Interviewer: The site mixes exposed hydrophobic side chains with small polar groups and charges, spread over strands and loops. A binder has to cover the greasy parts without leaving the polar ones short of partners. The protein is an alkaline metalloendoprotease from Gammaproteobacteria, possibly just one domain of it.

The target sequence is: MFVFGASSDSNRAGQDTIRDFVSGQDKIDVSAISTLSALQFVNAFSGHAGEAILNYNQSSNLGSLAIDFTGQGAGEFLVGTVGQAFAADIIV

The starting design, a 91-residue minibinder, is: SHRVLKKLKKELGLDWDKMSADEAISKLANIVDTFEREKLVSKEALKLIEKGISIIEKFIFKYIDEKGPSAKFQELWSRLSSQKNIAEAAQ

Predicted starting complex, target first:
Amino acid sequence: MFVFGASSDSNRAGQDTIRDFVSGQDKIDVSAISTLSALQFVNAFSGHAGEAILNYNQSSNLGSLAIDFTGQGAGEFLVGTVGQAFAADIIV
Amino acid sequence: SHRVLKKLKKELGLDWDKMSADEAISKLANIVDTFEREKLVSKEALKLIEKGISIIEKFIFKYIDEKGPSAKFQELWSRLSSQKNIAEAAQ
């Protein structure tokens, strides 16, 4: 369980990369940051609050989760993973 | 343009192993900014994007225990991976 308390801190002072991420066992918990009931997973941010981007490169086993909590279009929340995270692994 | 792709190819061919983290971050940020600004989606651009991703991944693993550099390389990786997805969709 990986818990994040503030989106403004995760870009520079929060967890940089979650090592050994195992889908179905590990969770990324952003519920303390978010008032949203669900994330909308997209390929590019459009400026709507609650959009999230999951990236994964199978050859390196590196991934990331970026979330635009405020609708500013920047994805100010960002966490990396070693191992693939899926939408079901994210607690909003 | 072909001129932009030629510049990117030259920059991606630099000796990254000799760079400090700060120098690599600065140069990679300019490269990622260029891909985003120019909206490069050709097959040639996709090959260069993939090379850029590979370079950033080496830095992520090299600095995985140093929160400052690791966070900056991870941001660049996320942005360039999104450009890869856009370019792949354009094929």

How do they meet?

Designer: Binder helix 3 lies against target Ser60 and Leu62, the following loop reaches target Arg19, and helix 4 runs across the strands bearing target Asn55, Ser64 and Leu78. The structures are computed, and every effect on binding is a judgment drawn from a predicted interface, with nothing measured.

Interviewer: Relative to the starting design, is the Phe61Tyr variant predicted to be a tighter or a looser binder?

Designer: Tighter, so it becomes the current lead. The helix 3 ring still rests on target Leu62, and its new hydroxyl hydrogen-bonds to the backbone of target Ser60. Binder Ser78 also meets target Leu78. Adding a polar partner while keeping the hydrophobic contact may account for the gain.

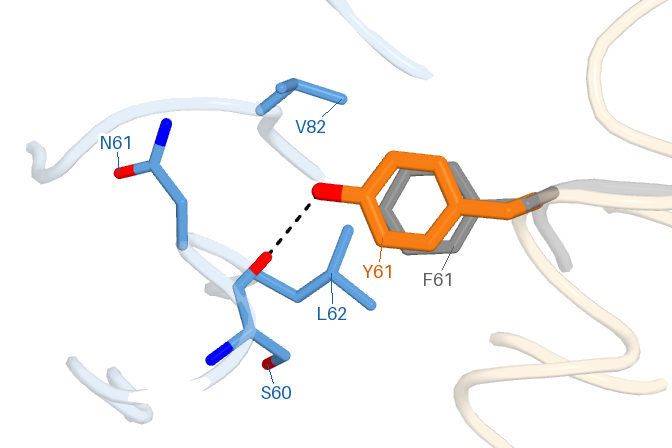
Phe61Tyr near target Ser60 and Leu62, with the old side chain gray, the new one orange and target residues blue. Each close-up shows one of several predicted models, with close polar atoms joined by dashes; the description keeps to bonds found in a majority of the models.

Interviewer: Weaker or stronger in the prediction: the binder with Glu57Asn?

Designer: Much weaker, and the swap is dropped. In helix 3, Glu57 hydrogen-bonds to target Asn57 and Ser60 and leans against target Leu62. With asparagine, the binder has no reliably predicted placement, so I can't describe new contacts. The carboxylate may matter because both its oxygens accept hydrogen bonds, whereas an amide trades one for a donor.

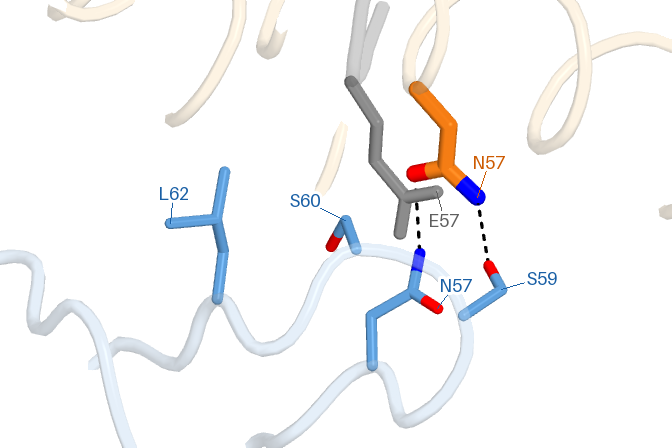
Glu57Asn beside target Asn57, Ser60 and Leu62.

Interviewer: Can you tell me whether Tyr61Gln/Ala71Ser is expected to make this a weaker binder?

Designer: Yes, far weaker, so neither swap stays. Gln61 loses the bond to target Ser60 and only grazes target Leu62. In helix 4, Ser71 keeps alanine's contact with target Gly14 and adds target Gln15. Binder Arg79 also ends up near target Arg12, bringing positive charges together. With both swaps made at once, I can't assign the loss to either.

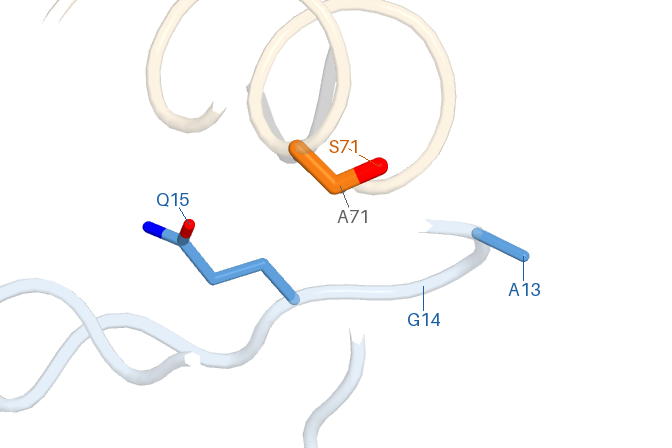
Ala71Ser beside target Ala13, Gly14 and Gln15.

Interviewer: Does Trp77Phe strengthen the binder's modelled hold on the target?

Designer: Yes, it does, and this becomes the current lead. Trp77, in helix 4, spreads over target Asn55, Tyr56, Leu62, Gly63 and Ser64. Phenylalanine gives up Asn55 and Tyr56 but keeps the rest. The contacts alone don't explain an improvement. Perhaps the smaller ring sits more comfortably over the flat spot at Gly63.

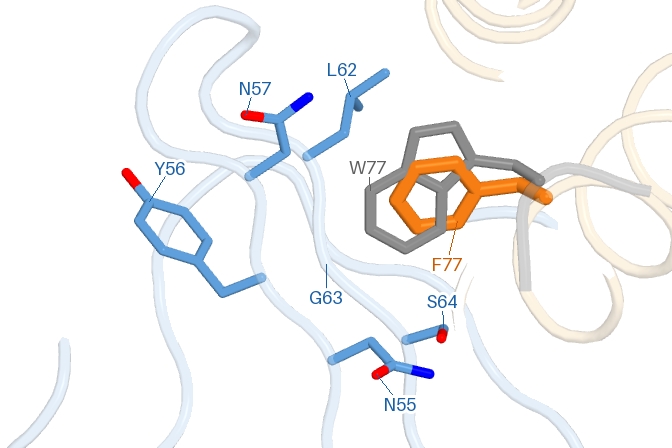
Trp77Phe with target Asn55, Tyr56, Leu62, Gly63 and Ser64.

Interviewer: Against the current lead, is Gln74Phe/Ser82Ile computed to bind more tightly or more loosely?

Designer: More tightly, and both swaps carry forward into the new lead. The two polar helix 4 residues were only skimming the target. Phe74 now lies against target Thr17, Leu62 and Gly80, while Ile82 settles among target Ala44, Phe45 and Ile53. Binder Asn85 also gains a hydrogen bond to the backbone of target Asn43. Burying more hydrophobic surface is a likely reason, though the credit belongs to the pair.

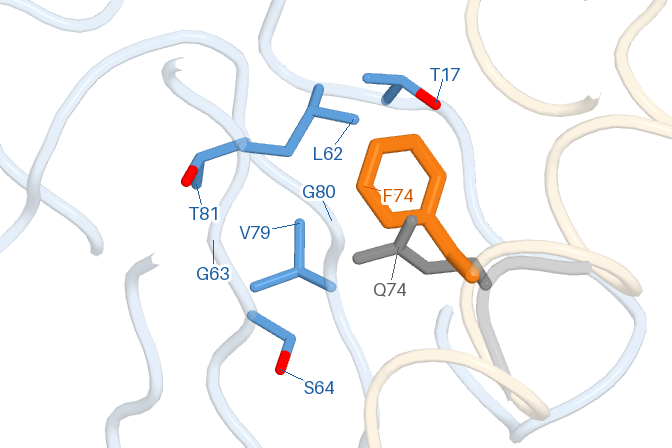
Gln74Phe among target Thr17, Leu62, Gly63 and Gly80.

Interviewer: Is the binder with Ile82Leu predicted to be weaker or stronger?

Designer: Far weaker, so Ile82 stays. Leucine still touches target Ala44 and Ile53 but loses Phe45, and binder Ile86 loses its contact with target Ala44. These isomers are similarly hydrophobic, which points to shape: isoleucine branches closer to the backbone and apparently fits this patch better.

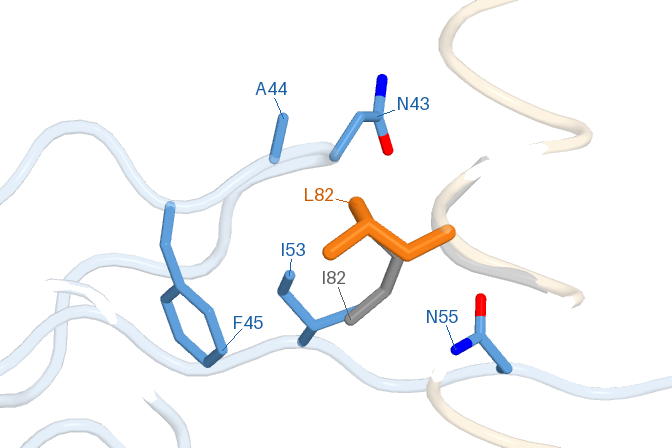
Ile82Leu near target Ala44, Phe45 and Ile53.

Interviewer: I wonder whether Glu57Asp weakens the predicted binding.

Designer: Not weaker, just about equivalent, and the lead keeps Glu57. Aspartate preserves the hydrogen bonds to target Asn57 and Ser60 and the contact with target Leu62, while binder Phe77 picks up target Asn57. Aspartate is about the size of the asparagine that fared so badly in an earlier lead, suggesting that the carboxylate matters more than reach.

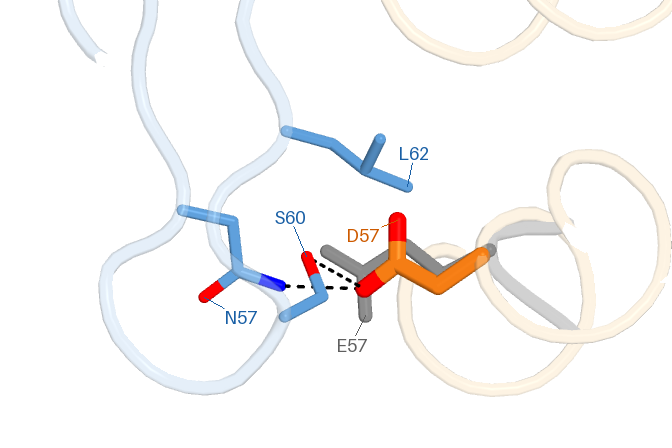
Glu57Asp beside target Asn57, Ser60 and Leu62.

Interviewer: Is Phe77Thr expected to strengthen the binder's grip?

Designer: No, predicted binding gets weaker, and Phe77 stays. Threonine makes no lasting contact where the ring covered target Leu62, Gly63 and Ser64. Binder Ser78 meets target Leu78, but that evidently doesn't compensate. The position seems to need enough bulk to reach the strand, with phenylalanine suiting it better than either threonine or tryptophan.

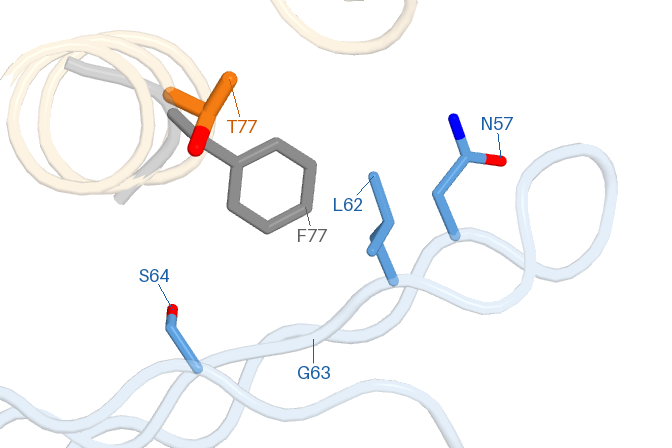
Phe77Thr facing target Leu62, Gly63 and Ser64.

Interviewer: Compared with the current lead, is Asp65Glu/Ile82Trp modelled as tighter or looser?

Designer: Looser, and both swaps are dropped. Glu65, in the loop, keeps aspartate's salt bridge to target Arg19. Trp82 retains target Phe45 and Ile53 but trades Ala44 for Ala66. Binder Ser78 gains a hydrogen bond to target Ser64 and contact with target Leu78. Since the salt bridge survives, I suspect the bulky tryptophan, but neither swap is tested alone.

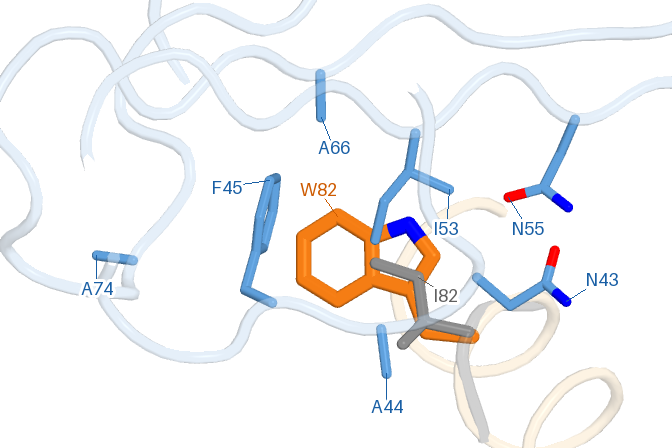
Ile82Trp among target Ala44, Phe45, Ile53 and Ala66.

Interviewer: Weaker or stronger, as computed, with Tyr61Val?

Designer: Neither, so the lead keeps Tyr61. Valine loses the hydrogen bond to target Ser60 and the contact with target Leu62, and finds no stable replacement. The contacts don't explain why that costs so little. Tyrosine's earlier advantage may depend on the surrounding design, and this result cautions against blaming the Tyr61Gln/Ala71Ser loss simply on the missing ring.

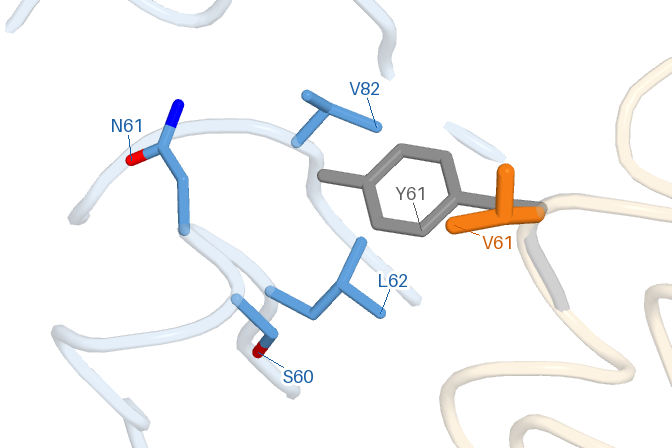
Tyr61Val near target Ser60 and Leu62.

Interviewer: Would you expect Ile64Met to make this a weaker binder?

Designer: No, the prediction is essentially unchanged, and Ile64 stays. This loop residue rests against target Arg19. Methionine does too, adding a backbone hydrogen bond to Arg19 and reaching target Val82. Either nonpolar side chain can lie along arginine's hydrocarbon stem, and the extra contacts bring no evident benefit.

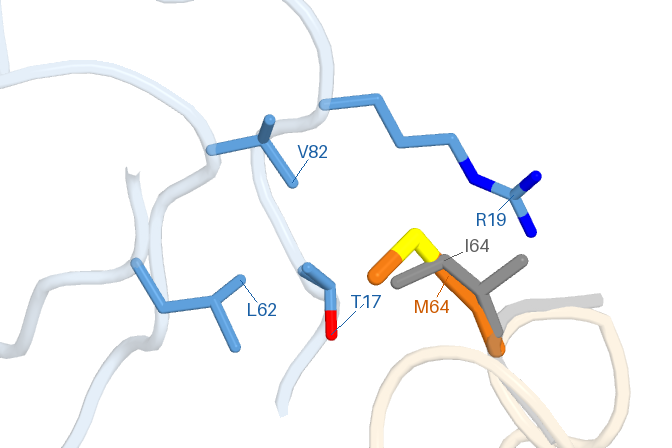
Ile64Met beside target Arg19 and Val82.

Interviewer: Does Ile64Trp/Phe74Gln strengthen the predicted hold?

Designer: No, it weakens it, and the lead is unchanged. Trp64 makes the same contacts as methionine, while Gln74 keeps target Thr17 but loses Leu62 and Gly80. Elsewhere, binder Glu36 forms a salt bridge with target Arg12, binder Ser70 hydrogen-bonds to target Arg19, and binder Glu75 shifts from target Leu78 to Gln15. Binder Asp65 loses its salt bridge to target Arg19, and binder Phe77 leaves target Ser64. Removing the ring at 74 plausibly hurts, but tryptophan could also be disturbing the loop.

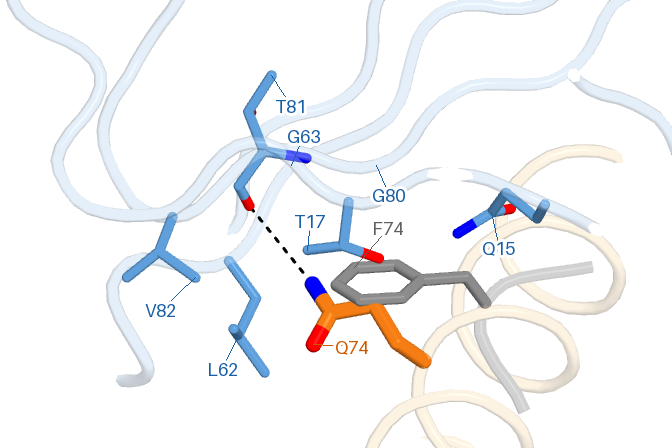
Phe74Gln among target Thr17, Leu62 and Gly80.

Interviewer: Is the Asp65Ser/Asn85Lys variant predicted to be tighter or looser than the current lead?

Designer: Looser, so neither swap is kept. Ser65 has no charge to pair with target Arg19 and hardly reaches it. In helix 4, Lys85 still touches target Asn43 and hydrogen-bonds to target Asn55, but its backbone partner on the target changes from Asn43 to Leu54. Binder Ile82 also loses target Phe45. The broken salt bridge and the rearrangement around 85 could each contribute.

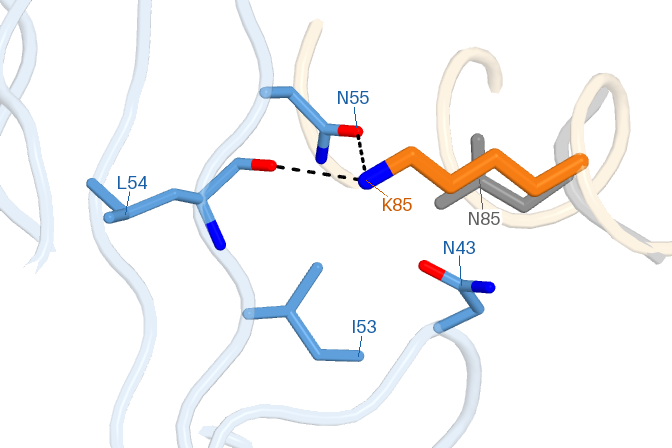
Asn85Lys near target Asn43, Leu54 and Asn55.

Interviewer: Weaker or stronger in the model: the binder with Asn85Tyr?

Designer: Weaker, and Asn85 stays. Tyrosine lies against target Asn43 and Asn55 and keeps a hydrogen bond to Asn55, but the bond to the Asn43 backbone disappears. Lysine loses that bond too. A compact amide seems well suited to bridging these target residues.

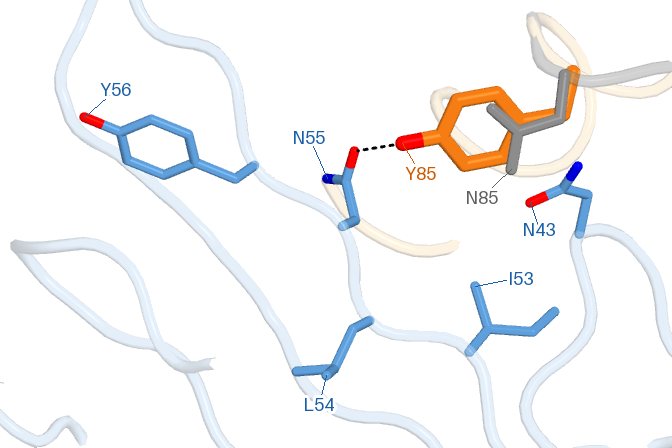
Asn85Tyr beside target Asn43 and Asn55.

Interviewer: Tell me whether Ile64Thr is expected to weaken binding.

Designer: Yes, it is, so the swap is dropped. Threonine only brushes target Arg19, where isoleucine rests against it. It branches like isoleucine but is shorter and more polar. Given that methionine is tolerated, the position probably needs nonpolar reach more than a particular branching pattern.

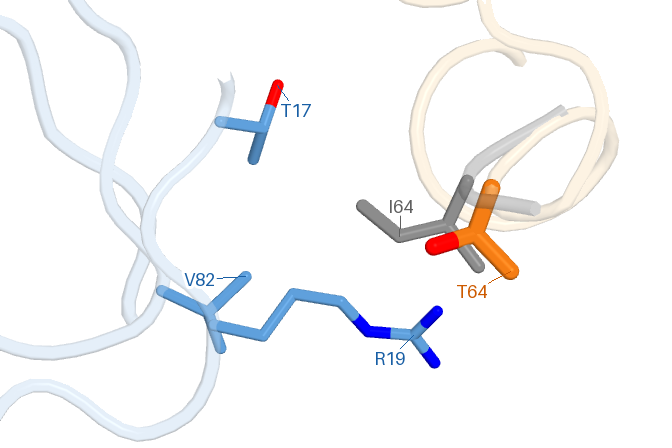
Ile64Thr near target Thr17, Arg19 and Val82.

Interviewer: Does Ile64Thr/Ser78Ala strengthen the computed interaction?

Designer: No, it is weaker than the current lead, which stands. Thr64 makes a backbone hydrogen bond to target Arg19 but lacks isoleucine's snug contact. In helix 4, Ala78 rests on target Leu78, which serine only skimmed. Binder Phe74 gains target Thr81, while binder Ile82 loses target Ala44. Ile64Thr is unfavorable alone, so it may explain the loss; alanine fails to rescue it, but its own effect is unknown.

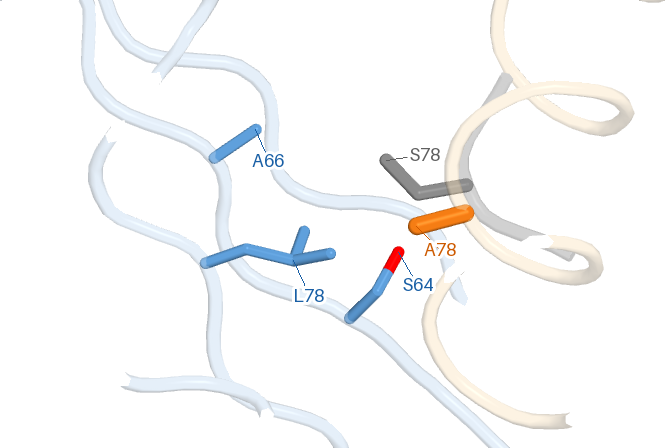
Ser78Ala near target Ser64, Ala66 and Leu78.

Interviewer: Relative to the current lead, is Ser70Tyr predicted to bind more tightly or more loosely?

Designer: More loosely, so Ser70 stays. Early in helix 4, tyrosine makes real contact with target Thr17, which serine scarcely reaches, and binder Ser78 meets target Leu78. Farther along, however, binder Ile82 loses target Phe45. The added bulk may shift the helix, gaining contact at one end at the other's expense.

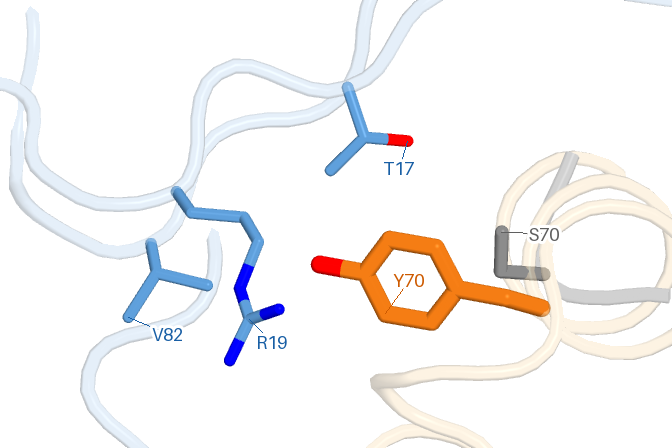
Ser70Tyr near target Thr17, Arg19 and Val82.

Interviewer: Which design comes out best overall?

Designer: The one carrying Phe61Tyr/Gln74Phe/Trp77Phe/Ser82Ile. It is predicted to bind far better than the start, with a confidently modelled interface.

Its sequence is: SHRVLKKLKKELGLDWDKMSADEAISKLANIVDTFEREKLVSKEALKLIEKGISIIEKFIYKYIDEKGPSAKFFELFSRLSIQKNIAEAAQ

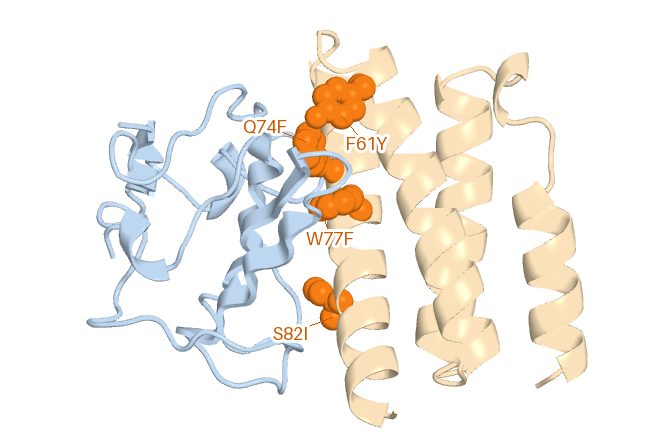
The final complex, with the target pale blue, the binder pale orange and side chains that differ from the start shown as orange spheres.

Interviewer: What does this target want from a binder?

Designer: The predictions favor a well-fitted hydrophobic face on helix 4. Binder Phe77 covers target Leu62, Gly63 and Ser64, and binder Ile82 fits target Ala44, Phe45 and Ile53. Binder Phe74, over target Thr17, Leu62 and Gly80, belongs with them, though it is never tested alone.

Around that face, they favor a carboxylate at binder 57 for target Asn57 and Ser60, and asparagine at binder 85 for target Asn43 and Asn55. Target Arg19 suits isoleucine or methionine at binder 64 and, less certainly, an acid at 65. At binder 61, tyrosine improves on phenylalanine early, yet valine later does about as well.

The swaps to avoid most are asparagine at 57, leucine at 82 and the pairing of Gln61 with Ser71. The predictions also disfavor threonine at 64 or 77 and tyrosine at 70 or 85. Extra bulk and extra contacts help little here unless the side chain fits the patch beneath it.